Designing a minibinder against an HNH nuclease domain

A tyrosine on one of the target's helices stands out at this site, lying between a cluster of hydrophobic side chains and a glutamate. The target is an HNH nuclease domain-containing protein, and the binder is an 87-residue minibinder that meets it mainly through its second and third helices. All structures and binding outcomes here are computed, not measured.

Target sequence: MTRGVKTRAGGTWTEARYWSFIRSALRRSWSKYPVRFQVLQDARRVYTGIDKRTKWEYECADCKGWFKTKEVEVDHIESAGSLKKYEDLAGFCERLFCEKDNLRVLCKPCHKLRTQKEREDARAR

Starting binder: MTERELRRYRRAFEDADDDEDMFLAFVIMLTRLVRENPSLRDKARKLFERFVEILSSGGEGSSEEAAEAFDALMELLEEVVRREKEQ

Here is the predicted structure of the unmutated complex.
Amino acid sequence: MTRGVKTRAGGTWTEARYWSFIRSALRRSWSKYPVRFQVLQDARRVYTGIDKRTKWEYECADCKGWFKTKEVEVDHIESAGSLKKYEDLAGFCERLFCEKDNLRVLCKPCHKLRTQKEREDARAR
Amino acid sequence: MTERELRRYRRAFEDADDDEDMFLAFVIMLTRLVRENPSLRDKARKLFERFVEILSSGGEGSSEEAAEAFDALMELLEEVVRREKEQ
């Protein structure tokens, strides 16, 4: 196996590590993106069940079930794609930090099913 | 790109609570610049790489260095807006 050449961060990082660092920072910032919260707000309703700790529940766009906050995720309809070089950056950010029309709320099981299908489709290509 | 949009970008950076918020503001502005001004791609790349190096170091004063890199990017955008007004 060929190890990557270290040309980044003063000769201490490979190109792959450099882009992994950037990708991780951007994906962590996604948790604070205002449109993400707006999509969640649009999908929620007041919880009226017996669990006193729960105030809101959210509709899954796929199964139409209602789930607690920790049971849902905001999913990109068109994924952000890869970020492996500078030329990828603009497109990646436009897709990652997109508008509501490219986002949906999914329960974790439905999200997992879509992620599995995306992986299968990517390998088939 | 308008002067109102430039002020919005600057405010987003100034209102940032931490390094990740600053990075987000920087990248959004950089992405807009490069998309609309492909000829500035290489200059933008240098500023982007400088910003990433500042954040990866995490040292004392990195916030001020990040602000300097953001200001350099803002100067590129201001020059673009100035030139468009002359047309």

Each step mutates the parent sequence, meaning the best design so far, and is compared with it.

The binder's E49, on helix 3, forms a salt bridge with target R8. How does E49→D affect the predicted favourability of binding? It goes down, and the complex has no reliable pose. Aspartate keeps the charge on a shorter side chain, but whether the lost reach matters is unclear.

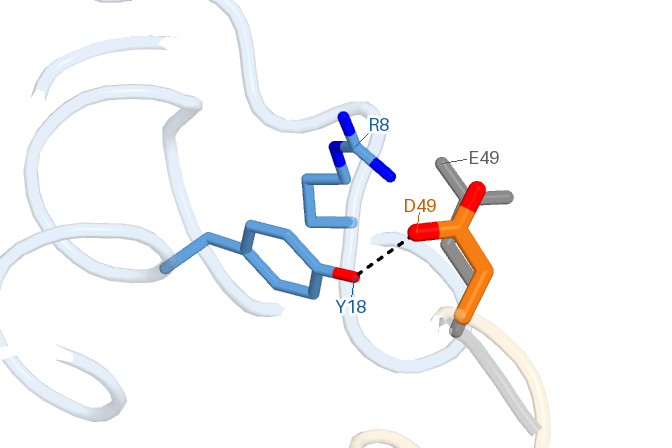
E49→D near target R8 and Y18, with the old side chain in gray, the new one in orange and target residues in blue. Dashes in these pictures mark polar contacts in a single prediction; only those that persist from model to model count as bonds in the text.

Binder R45, also on helix 3, rests against target Y86, makes a backbone hydrogen bond with it and pairs with target E87. Is the R45→K variant a weaker or stronger partner? Weaker, the prediction suggests, and its placement is uncertain. Positive charge alone is apparently not enough here.

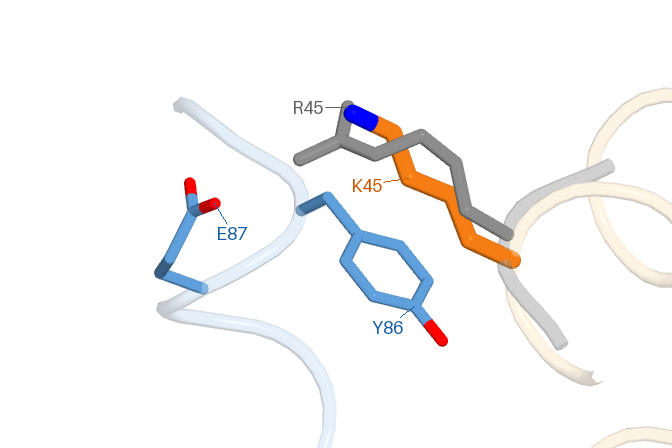
R45→K near target Y86 and E87.

Neighbouring binder residue A44 only grazes target Y86. Does A44→V cost anything in predicted binding? Yes, binding is lost, along with a dependable pose. Branched valine may crowd this spot, and it suits a helix less well than alanine.

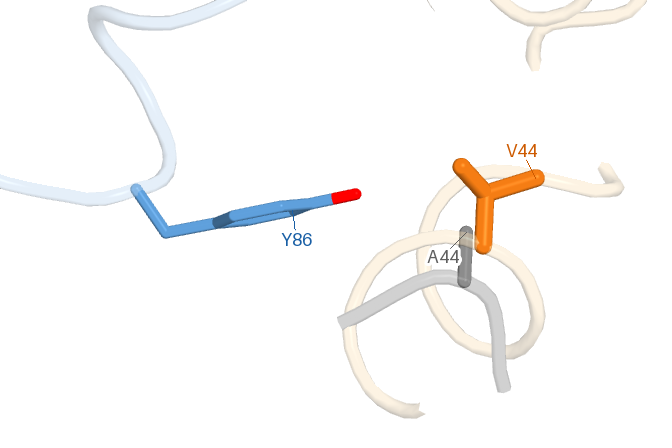
A44→V near target Y86.

On binder helix 2, V27 touches target L26 and R35 pairs with target E94, while S56 on helix 3 lies against target W13 and F21. Would V27→I + R35→K + S56→E leave predicted binding unaffected? No, it drops sharply, and no clear arrangement emerges. A charge beside aromatic rings could be costly, though the mutations cannot be judged separately.

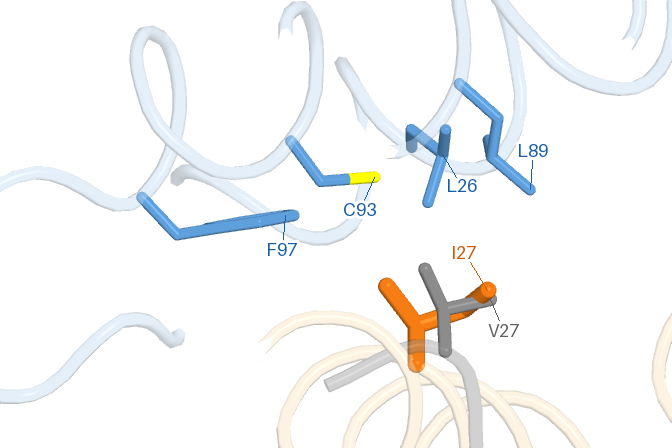
V27→I with target L26, L89, C93 and F97.

Binder V52, on helix 3, nestles among target Y18, F21 and I22. Is predicted binding enhanced by V52→T? No, it is diminished, and the pose is in doubt. Threonine has nearly valine's shape, so the likely problem is a hydroxyl in hydrophobic surroundings.

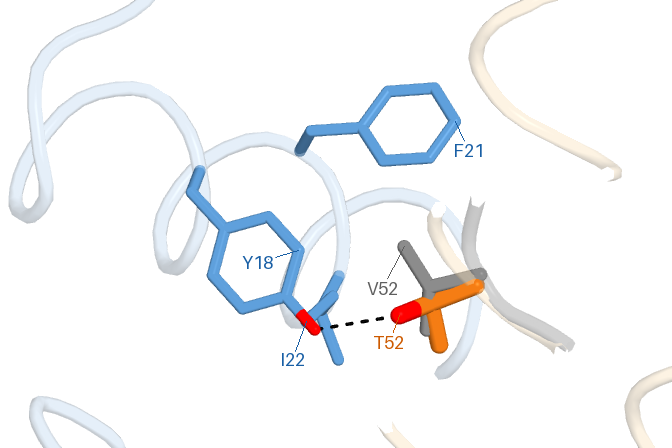
V52→T among target Y18, F21 and I22.

Binder F23, on helix 2, covers target I22, A25 and L26, while V27 meets target L26 and S56 meets target W13 and F21. Would you expect F23→L + V27→F + S56→W to loosen the binder's hold? Yes, the modelled hold loosens greatly, with no settled pose. The large new rings may overfill the interface, but no single mutation can be blamed.

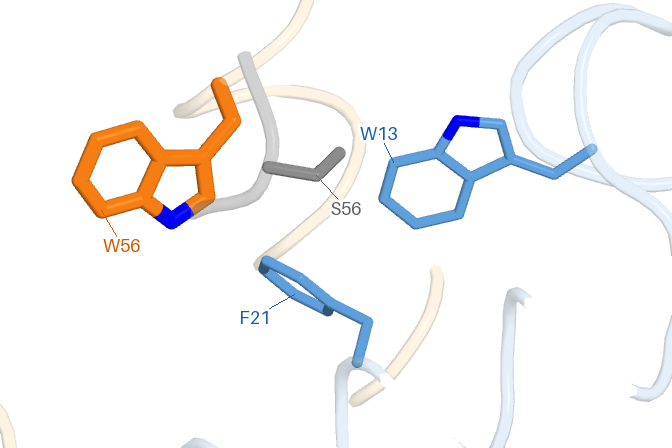
S56→W near target W13 and F21, with the variant laid onto the parent's pose.

The binder's loop residue D18 pairs with target K32, its E20 packs and pairs with target R28, and its F23 covers target I22, A25 and L26. What does D18→S + E20→Y + F23→Y do to the computed favourability of binding? It falls steeply, leaving the geometry unresolved. Removing acids that face basic residues is a plausible cause, as is adding a hydroxyl at a hydrophobic contact.

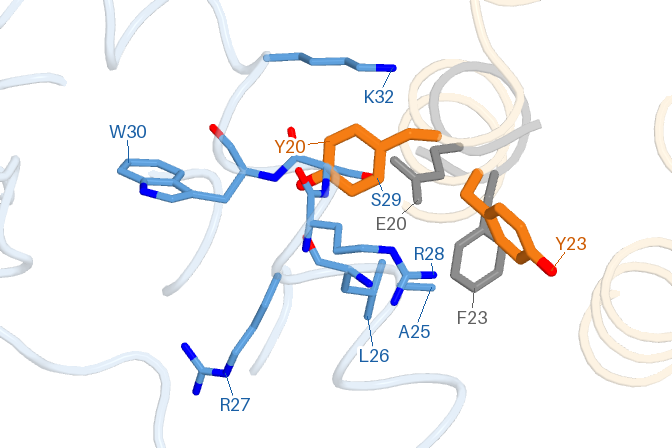
F23→Y and E20→Y, overlaid on the parent's pose, along target A25 to W30 and K32.

Binder D21, on helix 2, pairs with target K32, R35 with target E94, and R45 with target E87 while also contacting Y86. Does D21→K + R35→E + R45→N make a weaker or stronger partner? Much weaker, by the prediction, and it cannot be placed reliably. The reversals at 21 and 35 would set like charges face to face, which may explain the loss.

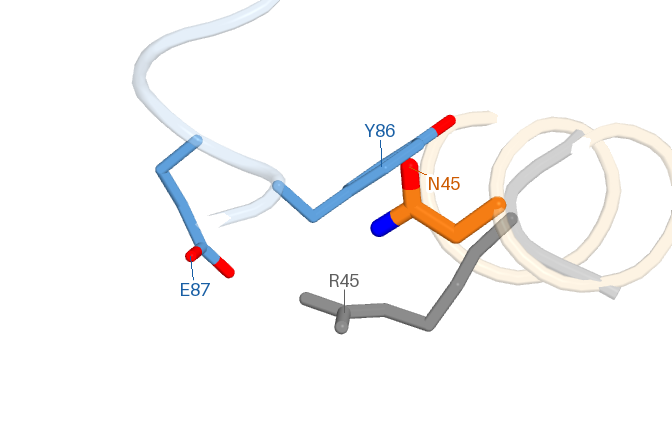
R45→N near target Y86 and E87, superimposed on the parent's pose.

Binder D21 pairs with target K32, while F23 and V27 share target L26. Does D21→F + F23→Y + V27→I carry a predicted cost? Yes, a large one, with no trustworthy pose. It gives up a salt bridge and enlarges closely packed side chains, and either could contribute.

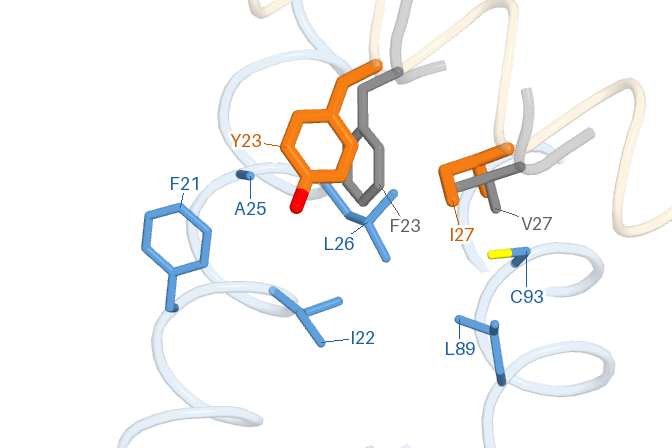
F23→Y and V27→I with target F21, I22, A25, L26, L89 and C93.

Binder I28 on helix 2 and L40 on helix 3 have no consistent target contact, whereas R45 engages target Y86 and E87. Is it true that I28→H + L40→Y + R45→Q would leave predicted binding unaffected? No, it rises, and this variant becomes the parent sequence. H28 reaches target F97, while Y40 still lacks a stable contact. Q45 keeps the packing and backbone hydrogen bond with Y86 but gives up the salt bridge. Binder R41 leaves Y86 and pairs with E87 instead. Binder V27 moves off target L26, T31 gains target L89, and L55 gains target F21. The interface seems to reseat itself, though no one mutation can take the credit.

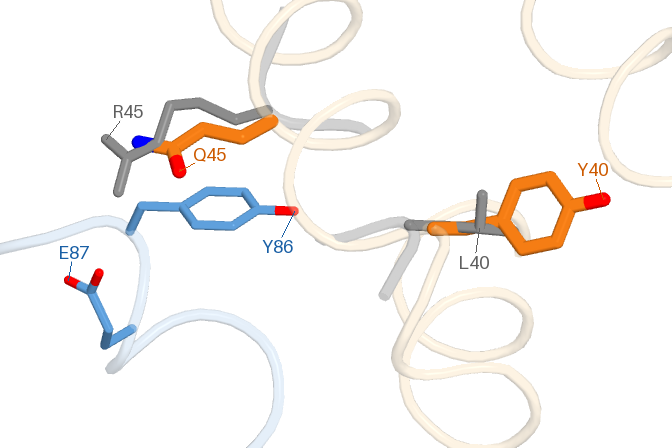
R45→Q and L40→Y with target Y86 and E87.

In this parent sequence, binder V27 sits against target L89. Does V27→S enhance modelled binding? No, it is greatly diminished, and the pose becomes unreliable. Small, polar serine probably leaves a hydrophobic surface poorly covered.

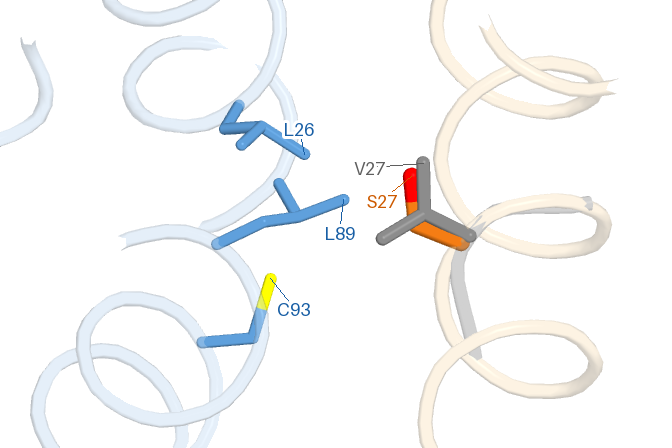
V27→S near target L26, L89 and C93, laid onto the parent's pose.

Binder R41, on helix 3, now packs and forms a salt bridge with target E87. Would you expect R41→I to loosen the hold? Yes, it is predicted to loosen. I41 makes a backbone hydrogen bond with target Y86 but cannot pair with E87. Binder V27 shifts from target L89 to L26 and C93, L30 leaves target Y86, and T31 leaves target L89. The lost charge pair may have helped seat this end of the binder.

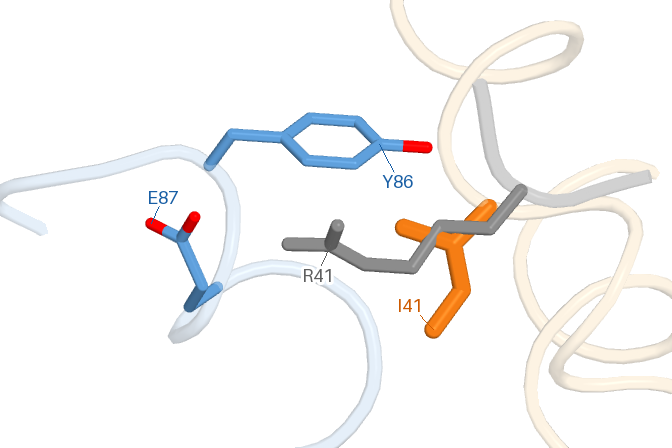
R41→I near target Y86 and E87.

Binder E49 still pairs with target R8. How does E49→D affect predicted favourability in the current parent sequence? It is about the same, so E49 stays. D49 keeps the salt bridge and adds a hydrogen bond to target Y18. Binder E20 gains target A25, while Q45 loses its backbone hydrogen bond with target Y86. Aspartate can therefore reach R8, and its earlier cost seems to depend on the surrounding sequence.

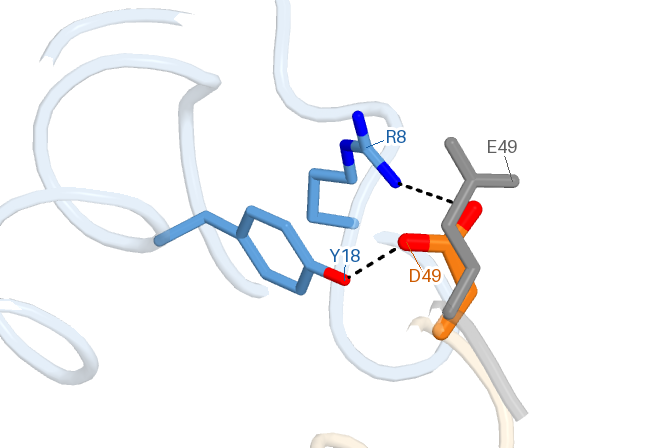
E49→D with target R8 and Y18.

Binder F23 still spans target I22, A25 and L26. Is F23→L, on its own, a weaker or stronger partner? Stronger, the model indicates, and it becomes the parent sequence. L23 touches only L26, but binder E20 gains target A25 and S29, and binder D21 hydrogen-bonds to S29. Binder H28 loses target F97, and T31 loses target L89. The smaller side chain may let the start of helix 2 settle closer.

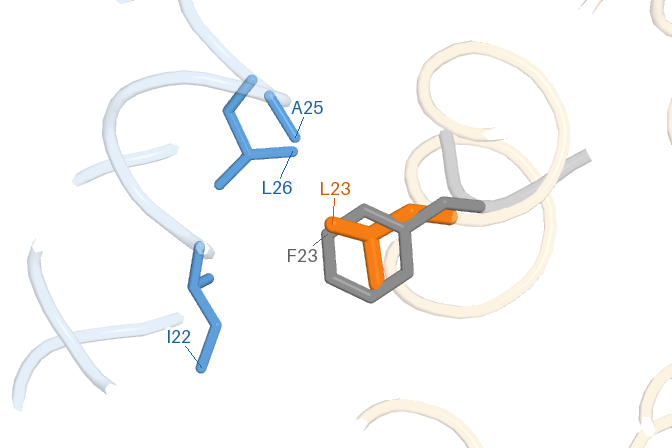
F23→L near target I22, A25 and L26.

Binder S56 lies against target W13 and F21. Does S56→I cost anything in computed binding? No, it gains binding and is carried forward. I56 keeps those neighbours and adds target Y18. Binder V27 gains target C93, E20 trades packing on target S29 for a backbone hydrogen bond, and E53 loses packing on target A9 and a hydrogen bond to the G10 backbone. A medium-sized hydrophobic group seems to suit these rings, whereas glutamate and tryptophan appeared only in combinations that fared poorly.

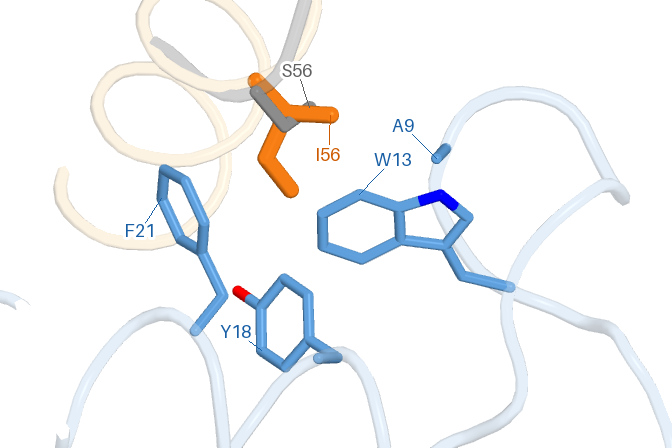
S56→I with target A9, W13, Y18 and F21.

Binder L23 touches target L26, F48 on helix 3 fits among target W19, I22, Y86 and L89, and V52 meets target Y18, F21 and I22. Would L23→F + F48→I + V52→A leave predicted binding unaffected? No, it drops heavily, and no convincing pose remains. The combination undoes a helpful mutation and shrinks central side chains, probably hollowing out the interface.

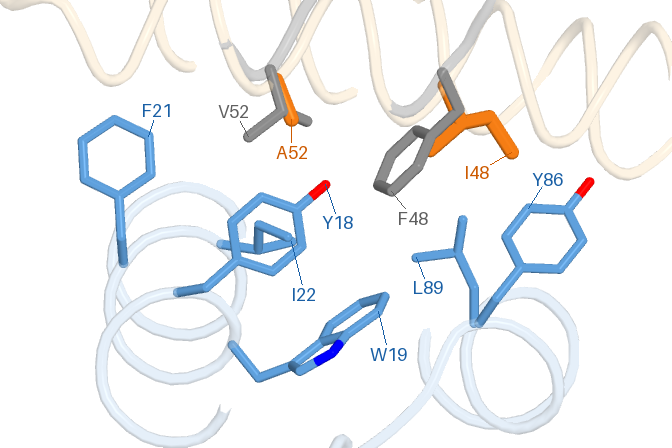
F48→I and V52→A, overlaid on the parent's pose, among target Y18, W19, F21, I22, Y86 and L89.

The best design carries F23→L + I28→H + L40→Y + R45→Q + S56→I. It is predicted to bind far better than the start, with a confidently modelled interface.

Final binder: MTERELRRYRRAFEDADDDEDMLLAFVHMLTRLVRENPSYRDKAQKLFERFVEILISGGEGSSEEAAEAFDALMELLEEVVRREKEQ

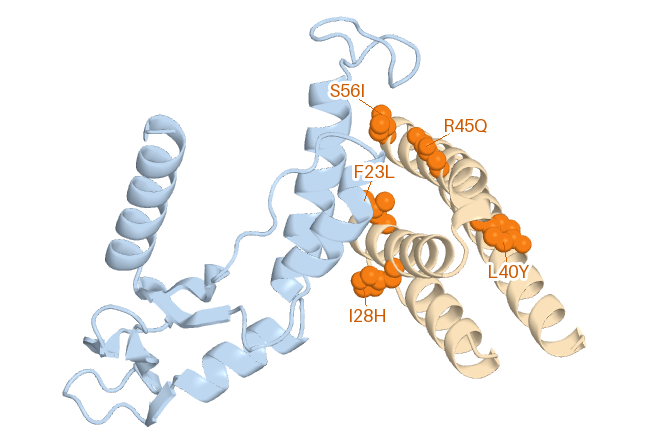
The final complex, with the target in pale blue, the binder in pale orange and side chains that differ from the start as orange spheres.

The predictions favor a hydrophobic centre on binder helix 3, with F48 among target W19, I22, Y86 and L89, V52 against target Y18, F21 and I22, and I56 against target W13, Y18 and F21. On helix 2 they favor moderate aliphatic side chains, with L23 on target L26 and V27 on target L89 and C93. Beside target Y86, the binder does best with a small A44 and with Q45, although the glutamine was never tested alone.

Around the rim, the predictions favor keeping binder acids D18, E20 and D21 facing target K32 and R28, and an acid at 49 facing target R8. They also prefer arginine to isoleucine at binder position 41, although its salt bridge is absent from the final model. They argue against polar side chains at 27 and 52 and, less certainly because the mutations came in groups, against charge reversals, large rings at 27 and 56, and shrinking 48 and 52.